# Shaping a minibinder for a Sphingobacterium sigma-70 factor

The target is RNA polymerase sigma-70 factor from Sphingobacterium.

Target sequence: MLETDFFIIDRESFEQIYLRHWEGMFAFCLSNIQDEEHAKEIVQDVFKSLWERRNELRLKEVERYLIRSVKLKAFEYIRNKVSRQQHLNNISNTSESHYTDNTLIAEELANKISRLVNTLPNQCRKVFRMSREQGLTNKQIAQELVISERAVEYHISRALKTLKTELTEYIS

Starting binder: PFEKIEKYDKKTLKQNIFIIDWVYGGVFDKYVFKIFALPEESLREMLKELVSAIGDDSLSVSETIERLKEIGKKYASL

Structure prediction before any mutation:
Amino acid sequence: MLETDFFIIDRESFEQIYLRHWEGMFAFCLSNIQDEEHAKEIVQDVFKSLWERRNELRLKEVERYLIRSVKLKAFEYIRNKVSRQQHLNNISNTSESHYTDNTLIAEELANKISRLVNTLPNQCRKVFRMSREQGLTNKQIAQELVISERAVEYHISRALKTLKTELTEYIS
Amino acid sequence: PFEKIEKYDKKTLKQNIFIIDWVYGGVFDKYVFKIFALPEESLREMLKELVSAIGDDSLSVSETIERLKEIGKKYASL
Repeated sequence: MLETDFFIIDRESFEQIYLRHWEGMFAFCLSNIQDEEHAKEIVQDVFKSLWERRNELRLKEVERYLIRSVKLKAFEYIRNKVSRQQHLNNISNTSESHYTDNTLIAEELANKISRLVNTLPNQCRKVFRMSREQGLTNKQIAQELVISERAVEYHISRALKTLKTELTEYIS
Repeated sequence: PFEKIEKYDKKTLKQNIFIIDWVYGGVFDKYVFKIFALPEESLREMLKELVSAIGDDSLSVSETIERLKEIGKKYASL
């Protein structure tokens, strides 16, 4: 009958998607992680994943997929960098940290937000992390936790209320 | 009131805008790459507006999210 839902990412359309988006994705990554080599790797990884999932995405979903994927991977890199530095400091007898020599304000804020998220009630914290760190939709979270979407919304709202003051005070 | 924001360099402005976007669940999704291409002073004014909206205690969480989306659209159209 019809292929109106047909999303064809063939090599030609993939190349056009790549050309349209790669510079913005790279600039975004570089601005946030300040590591040119890893920024390139993230962008390449996102496009690799797009190609692998090319039969699962509709054309209208591609831009959102690219944006969400690059944001998740950039945050993942930042979080892992912070964790590696803390681990290295614990092994070393020196208390010096790479953070004292080249601390990024956004990395400090991400660390503070992570610590605040850790103080949230267990289910509230779990829902917030599933949404922001894993990129799950409210529907997906509701299905996985066997709760209503309204309960998911409530937990997100509670988390945002808790984080509000700290976020504004740190930035301004 | 915005003492730190006045002193931030372009990189720091972008990072703080990114953290706000992340915390609020992707409020700038359609515009994030356009926003990150903005000149430094536009990023600074945007960040001030975002922080003011987040700090406005008269707004519900839903209203705050909608205000942040409106700010993103405003600056993406510059």

Every structure here, and every gain, loss or tie in binding, is computed rather than measured.

## Binder helix 2 and its neighbors

Step 1 is p.Lys11Glu, at a helix 2 lysine that only grazes target Ser31 and Gln34. Applied to the starting design, our current lead, it is predicted to be binding-neutral. The glutamate hydrogen-bonds to target Ser31, but a polar bond at the rim probably gains little over bonding to water. The edit is not kept.

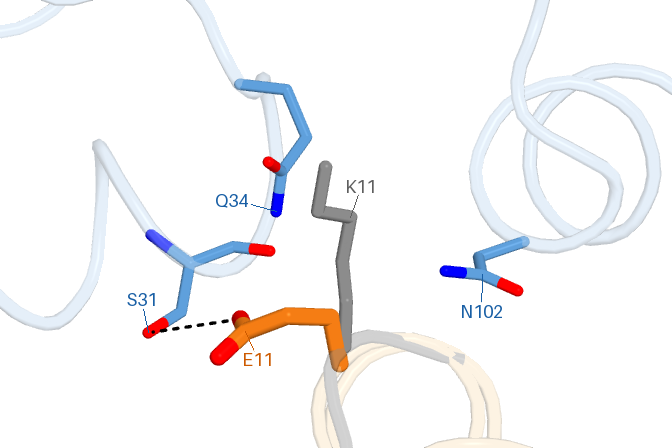
p.Lys11Glu near target Ser31, Gln34 and Asn102, with the old side chain gray, the new one orange and target residues blue. Dashes in these pictures mark polar contacts in a single prediction; only those that persist from model to model count as bonds in the text.

Step 2 is p.Trp22Glu + p.Val23Leu + p.Gly25Thr. The tryptophan lies against target Phe75, Phe128 and Arg132. It and the valine make backbone hydrogen bonds with that arginine, which the loop glycine skims. Following these edits, the target is expected to be bound far worse than by the current lead. No reliable pose emerges. Swapping a large aromatic ring for a charge is the likeliest cause, though no edit is isolated.

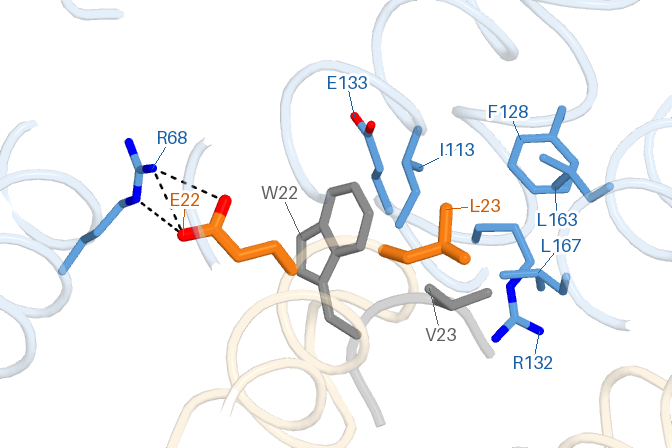
p.Trp22Glu + p.Val23Leu near target Phe128, Arg132 and Glu133.

Step 3 is p.Lys4Leu + p.Asp29Arg + p.Phe36Tyr. In helix 1, the lysine hydrogen-bonds to the backbone of target Tyr170. In helix 3, the aspartate pairs with target Arg64, and the phenylalanine rests on target Phe28 and Ser31. According to the structural model, binding is essentially unaffected. Both polar links disappear and the arginine approaches like-charged target Lys71, while the tyrosine adds contact with target Ala27. Either the lost links matter little or packing compensates. The lead stays.

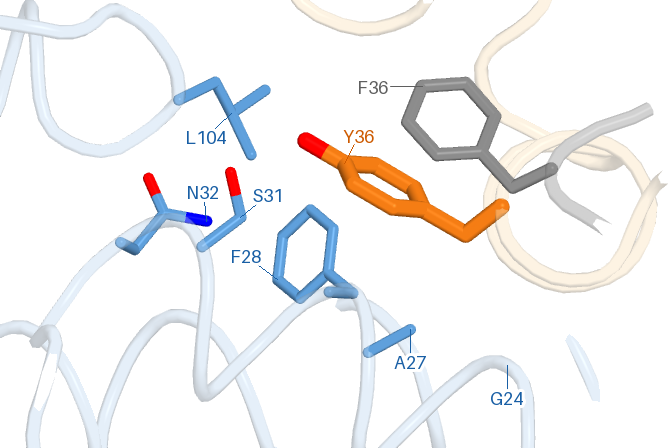
p.Phe36Tyr near target Ala27, Phe28 and Ser31.

Step 4 is p.Tyr24Asp + p.Asp29Val + p.Asp57Gln. The tyrosine covers target Leu160, and the aspartates form salt bridges with target Arg64 and Lys164, respectively. If these edits are applied, predicted binding goes down sharply. The model cannot place the binder with confidence. Since step 3 tolerates losing the first bridge, suspicion falls on putting a charge against leucine, though any of the edits may contribute.

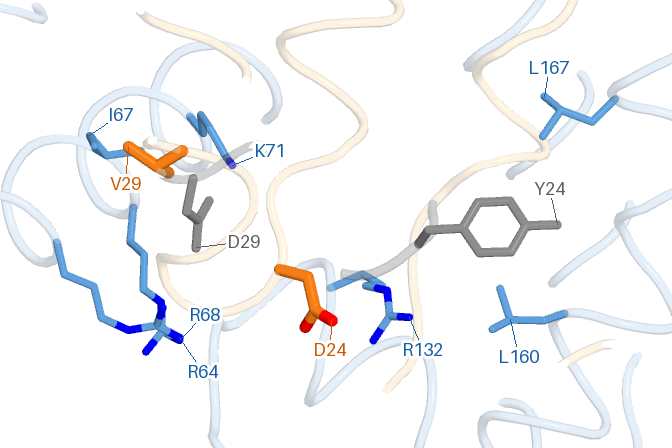
p.Tyr24Asp + p.Asp29Val, overlaid on the earlier design's pose, near target Arg64, Lys71 and Leu160.

Step 5 is p.Ile19Met + p.Val23Phe + p.Ile54Leu. Binder Ile19 touches target Leu109, the valine's backbone bonds to target Arg132, and binder Ile54, in helix 4, meets target Lys164 and Thr168. In the model, the edits leave the binder holding the target about as tightly. The methionine shifts to target Ile113, and the phenylalanine reaches target Ile113, Phe128, Leu163 and Leu167, but the leucine makes only glancing contact. Gains and losses may cancel, and nothing is kept.

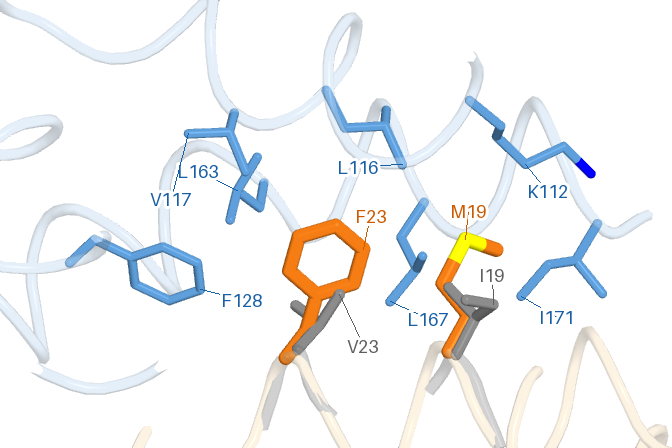
p.Val23Phe + p.Ile19Met near target Phe128, Leu163 and Leu167.

Step 6 is p.Ile5His + p.Asn16Val + p.Phe18Pro. The isoleucine and asparagine both touch target Ile171, while the phenylalanine spans target Phe28, Asn32 and Lys71. Applied to the current lead, the set is computed to be binding-neutral. The histidine makes little contact, the valine meets target Ala106, and the proline retains only target Phe28. Proline usually strains a helix, and the contacts do not explain this tolerance. The lead stands.

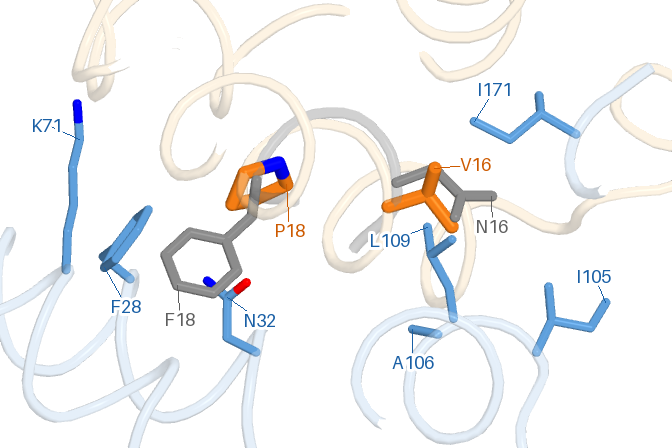
p.Phe18Pro + p.Asn16Val near target Phe28, Lys71 and Ala106.

## The binder's loop and helix 5

Step 7 is p.Asp56Ser + p.Asp57Val + p.Val61Phe. The first loop aspartate brushes target Lys164 and the second forms a salt bridge with it. The helix 5 valine sits on target Ser157, Leu160 and Lys161. Following these edits, the target is expected to be bound about as well as before. The bridge is gone, and the new ring lies on target Ser157 and Leu160. That bridge therefore seems dispensable, at least in this combination. The edits are dropped.

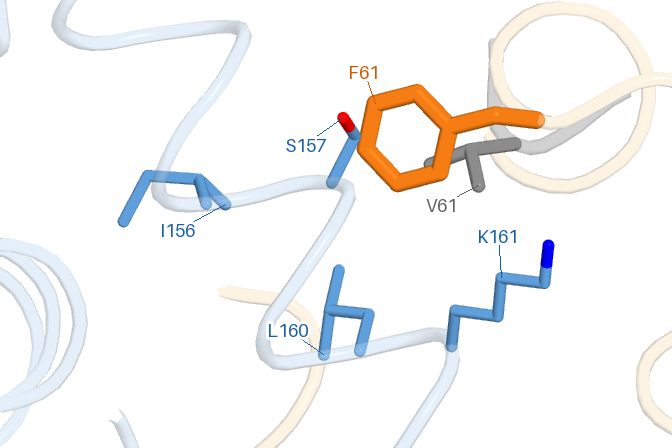
p.Val61Phe near target Ser157, Leu160 and Lys161.

Step 8 is p.Val61Gln alone, replacing the same valine against target Ser157, Leu160 and Lys161. According to the structural model, binding stays much the same. The glutamine hydrogen-bonds to the serine and still touches the leucine, but leaves the lysine. This site apparently accepts both polar and nonpolar side chains. The lead keeps its valine.

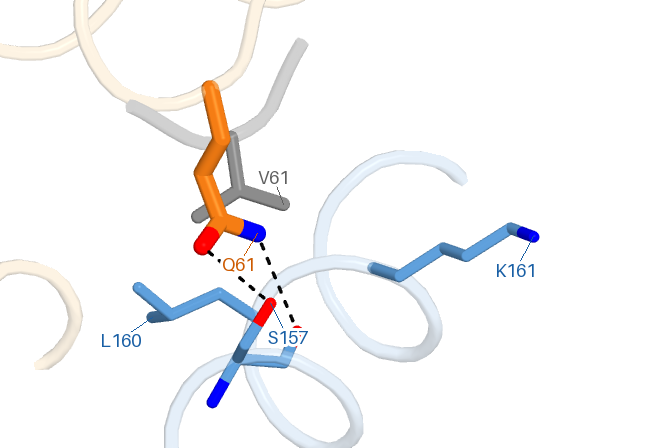
p.Val61Gln near target Ser157, Leu160 and Lys161.

Step 9 is p.Asp57Trp, at the loop partner of target Lys164. If it is applied, predicted binding falls steeply. No dependable complex is found. Valine also removes the bridge in step 7 without net cost, so the bulky ring may be crowding the interface or distorting the loop.

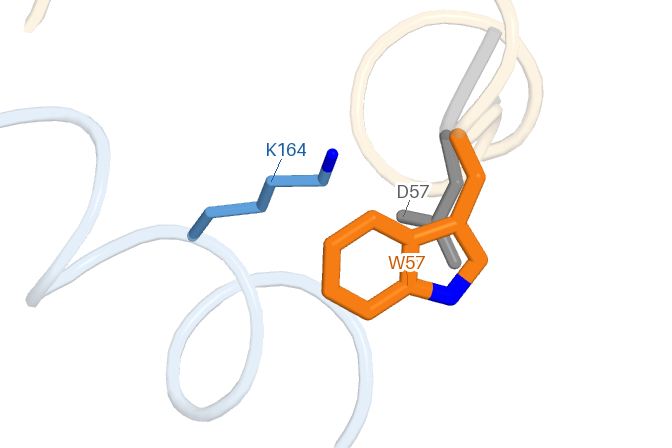
p.Asp57Trp, overlaid on the earlier design's pose, near target Lys164.

## Binder helices 2 and 3

Step 10 is p.Gln15Tyr. The glutamine hydrogen-bonds to the backbone of target Ser31 and touches target Ala106. The edit probably leaves the binder, as modelled, binding just as tightly. The tyrosine lies against target Ala106 and Leu109, apparently trading a hydrogen bond for packing of similar worth. It is not adopted.

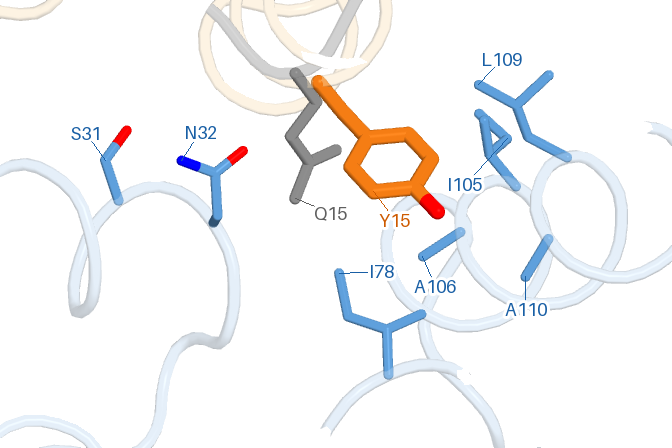
p.Gln15Tyr near target Ser31, Ala106 and Leu109.

Step 11 is p.Phe33Leu, where the helix 3 ring contacts target Gly24, Met25, Phe28 and Ile67. Applied to the current lead, it is predicted to favor binding. The leucine touches the same residues, so its contacts alone do not explain the gain. A smaller hydrophobic group may let the binder settle better: binder Phe18 now reaches target Phe75. This design becomes the current lead.

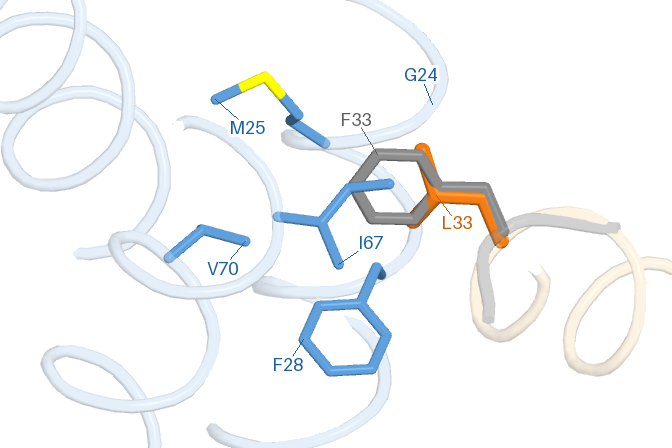
p.Phe33Leu near target Gly24, Met25, Phe28 and Ile67.

Step 12 is p.Ile20Arg, at a helix 2 residue nestled against target Ile171. Following this edit, the target is expected to be bound far worse than by the current lead. The model yields no trustworthy pose. A long, charged side chain is probably costly to bury in this nonpolar spot.

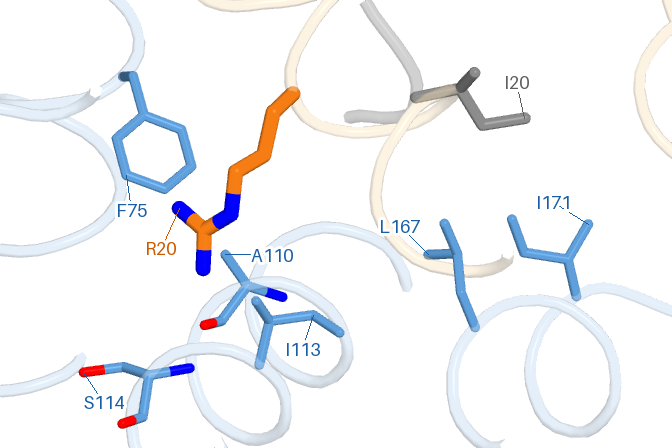
p.Ile20Arg, overlaid on the earlier design's pose, near target Ile113, Leu167 and Ile171.

Step 13 is p.Val32Arg + p.Leu33Met + p.Phe36Gln, replacing helix 3 residues that all touch target Phe28. According to the structural model, binding is about unchanged. The arginine lies along target Ile67, the methionine holds target Gly24 and Met25, and the glutamine hardly engages. Why the thinner packing costs so little is unclear. The lead is retained.

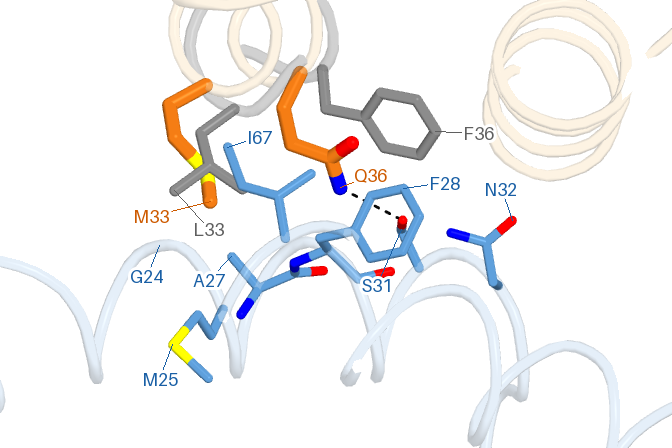
p.Leu33Met + p.Phe36Gln near target Gly24, Met25 and Phe28.

## Helix 4 and the wider binding face

Step 14 is p.Ile54Thr, where the isoleucine presses on target Lys164 and Thr168. If it is applied, predicted binding goes down. The threonine hydrogen-bonds to target Thr168 but gives up the packing. Since leucine is tolerated in step 5 despite light contact, hydrophobic bulk seems to matter more here than a hydrogen bond.

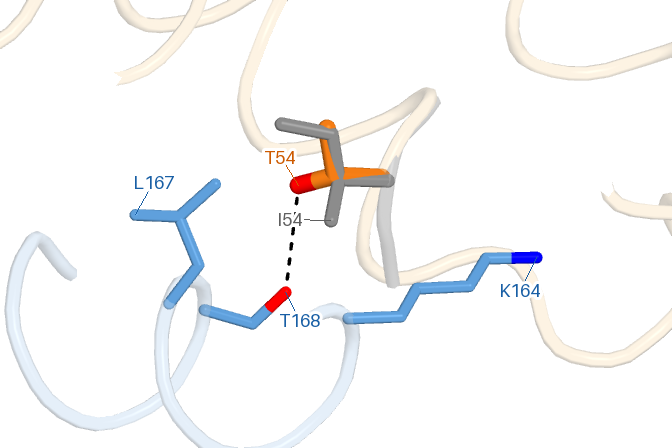
p.Ile54Thr near target Lys164, Leu167 and Thr168.

Step 15 is p.Asp9Phe + p.Gly25Ala + p.Leu33Glu. The loop aspartate hydrogen-bonds to target Asn102, the glycine skims target Arg132, and the leucine fills the patch around target Met25, Phe28 and Ile67. In the model, the edits leave the binder holding the target far less tightly. No convincing pose remains. Burying glutamate is a plausible cause, but the glycine also changes in step 2 and may be needed for its loop's shape.

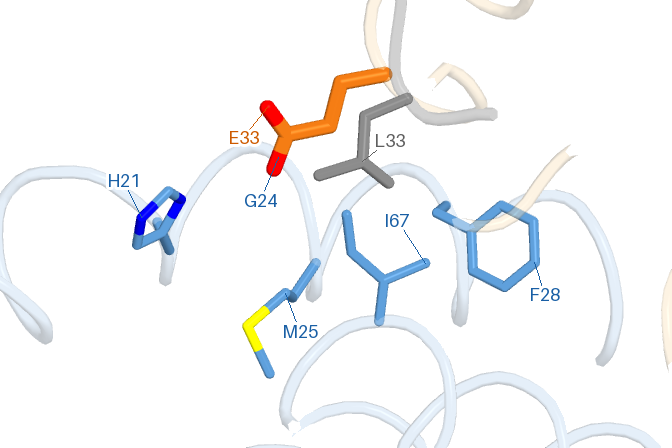
p.Leu33Glu, overlaid on the earlier design's pose, near target Met25, Phe28 and Ile67.

Step 16 is p.Asn16Leu + p.Asp21Asn + p.Val61Thr. The asparagine touches target Ile171, the aspartate pairs with target Lys71, and the valine sits on target Ser157, Leu160 and Lys161. Applied to the current lead, the set is predicted to favor binding. The leucine bridges target Ile105 and Ile171, the threonine hydrogen-bonds to target Ser157, and binder Asp29 switches from target Arg64 to the freed Lys71. Added nonpolar packing may help, but no edit can be credited alone. All are carried forward.

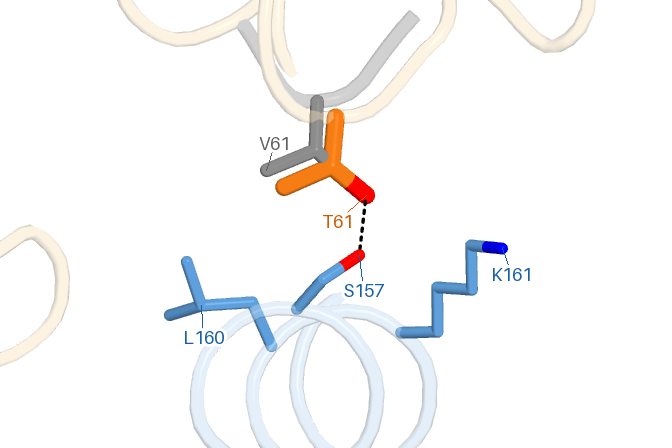
p.Val61Thr near target Ser157, Leu160 and Lys161.

## The interface as a whole

The best design carries p.Asn16Leu + p.Asp21Asn + p.Phe33Leu + p.Val61Thr. It has a confidently modelled interface and is predicted to bind far better than the start.

Final binder: PFEKIEKYDKKTLKQLIFIINWVYGGVFDKYVLKIFALPEESLREMLKELVSAIGDDSLSTSETIERLKEIGKKYASL

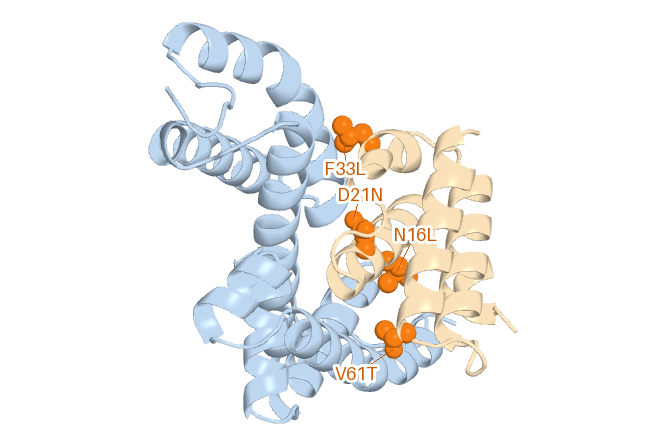
The final complex, with the target pale blue, the binder pale orange and side chains that differ from the start as orange spheres.

The predictions favor a largely hydrophobic binder face centered on helix 2. They support isoleucine at binder position 20 against target Ile171, leucine over phenylalanine at 33 against target Phe28 and Ile67, and hydrophobic bulk at 54 beside target Lys164 and Thr168. Evidence from combined edits also points to binder Leu16 by target Ile105, Trp22 by target Phe75, Phe128 and Arg132, and Tyr24 over target Leu160. Binder positions 11, 15 and 61 appear permissive, and extra hydrogen bonds there promise little by themselves.

The predictions disfavor arginine at binder position 20, threonine at 54 and tryptophan at 57. Less certainly, they also argue against acidic side chains at 22, 24 or 33, and against replacing binder Gly25.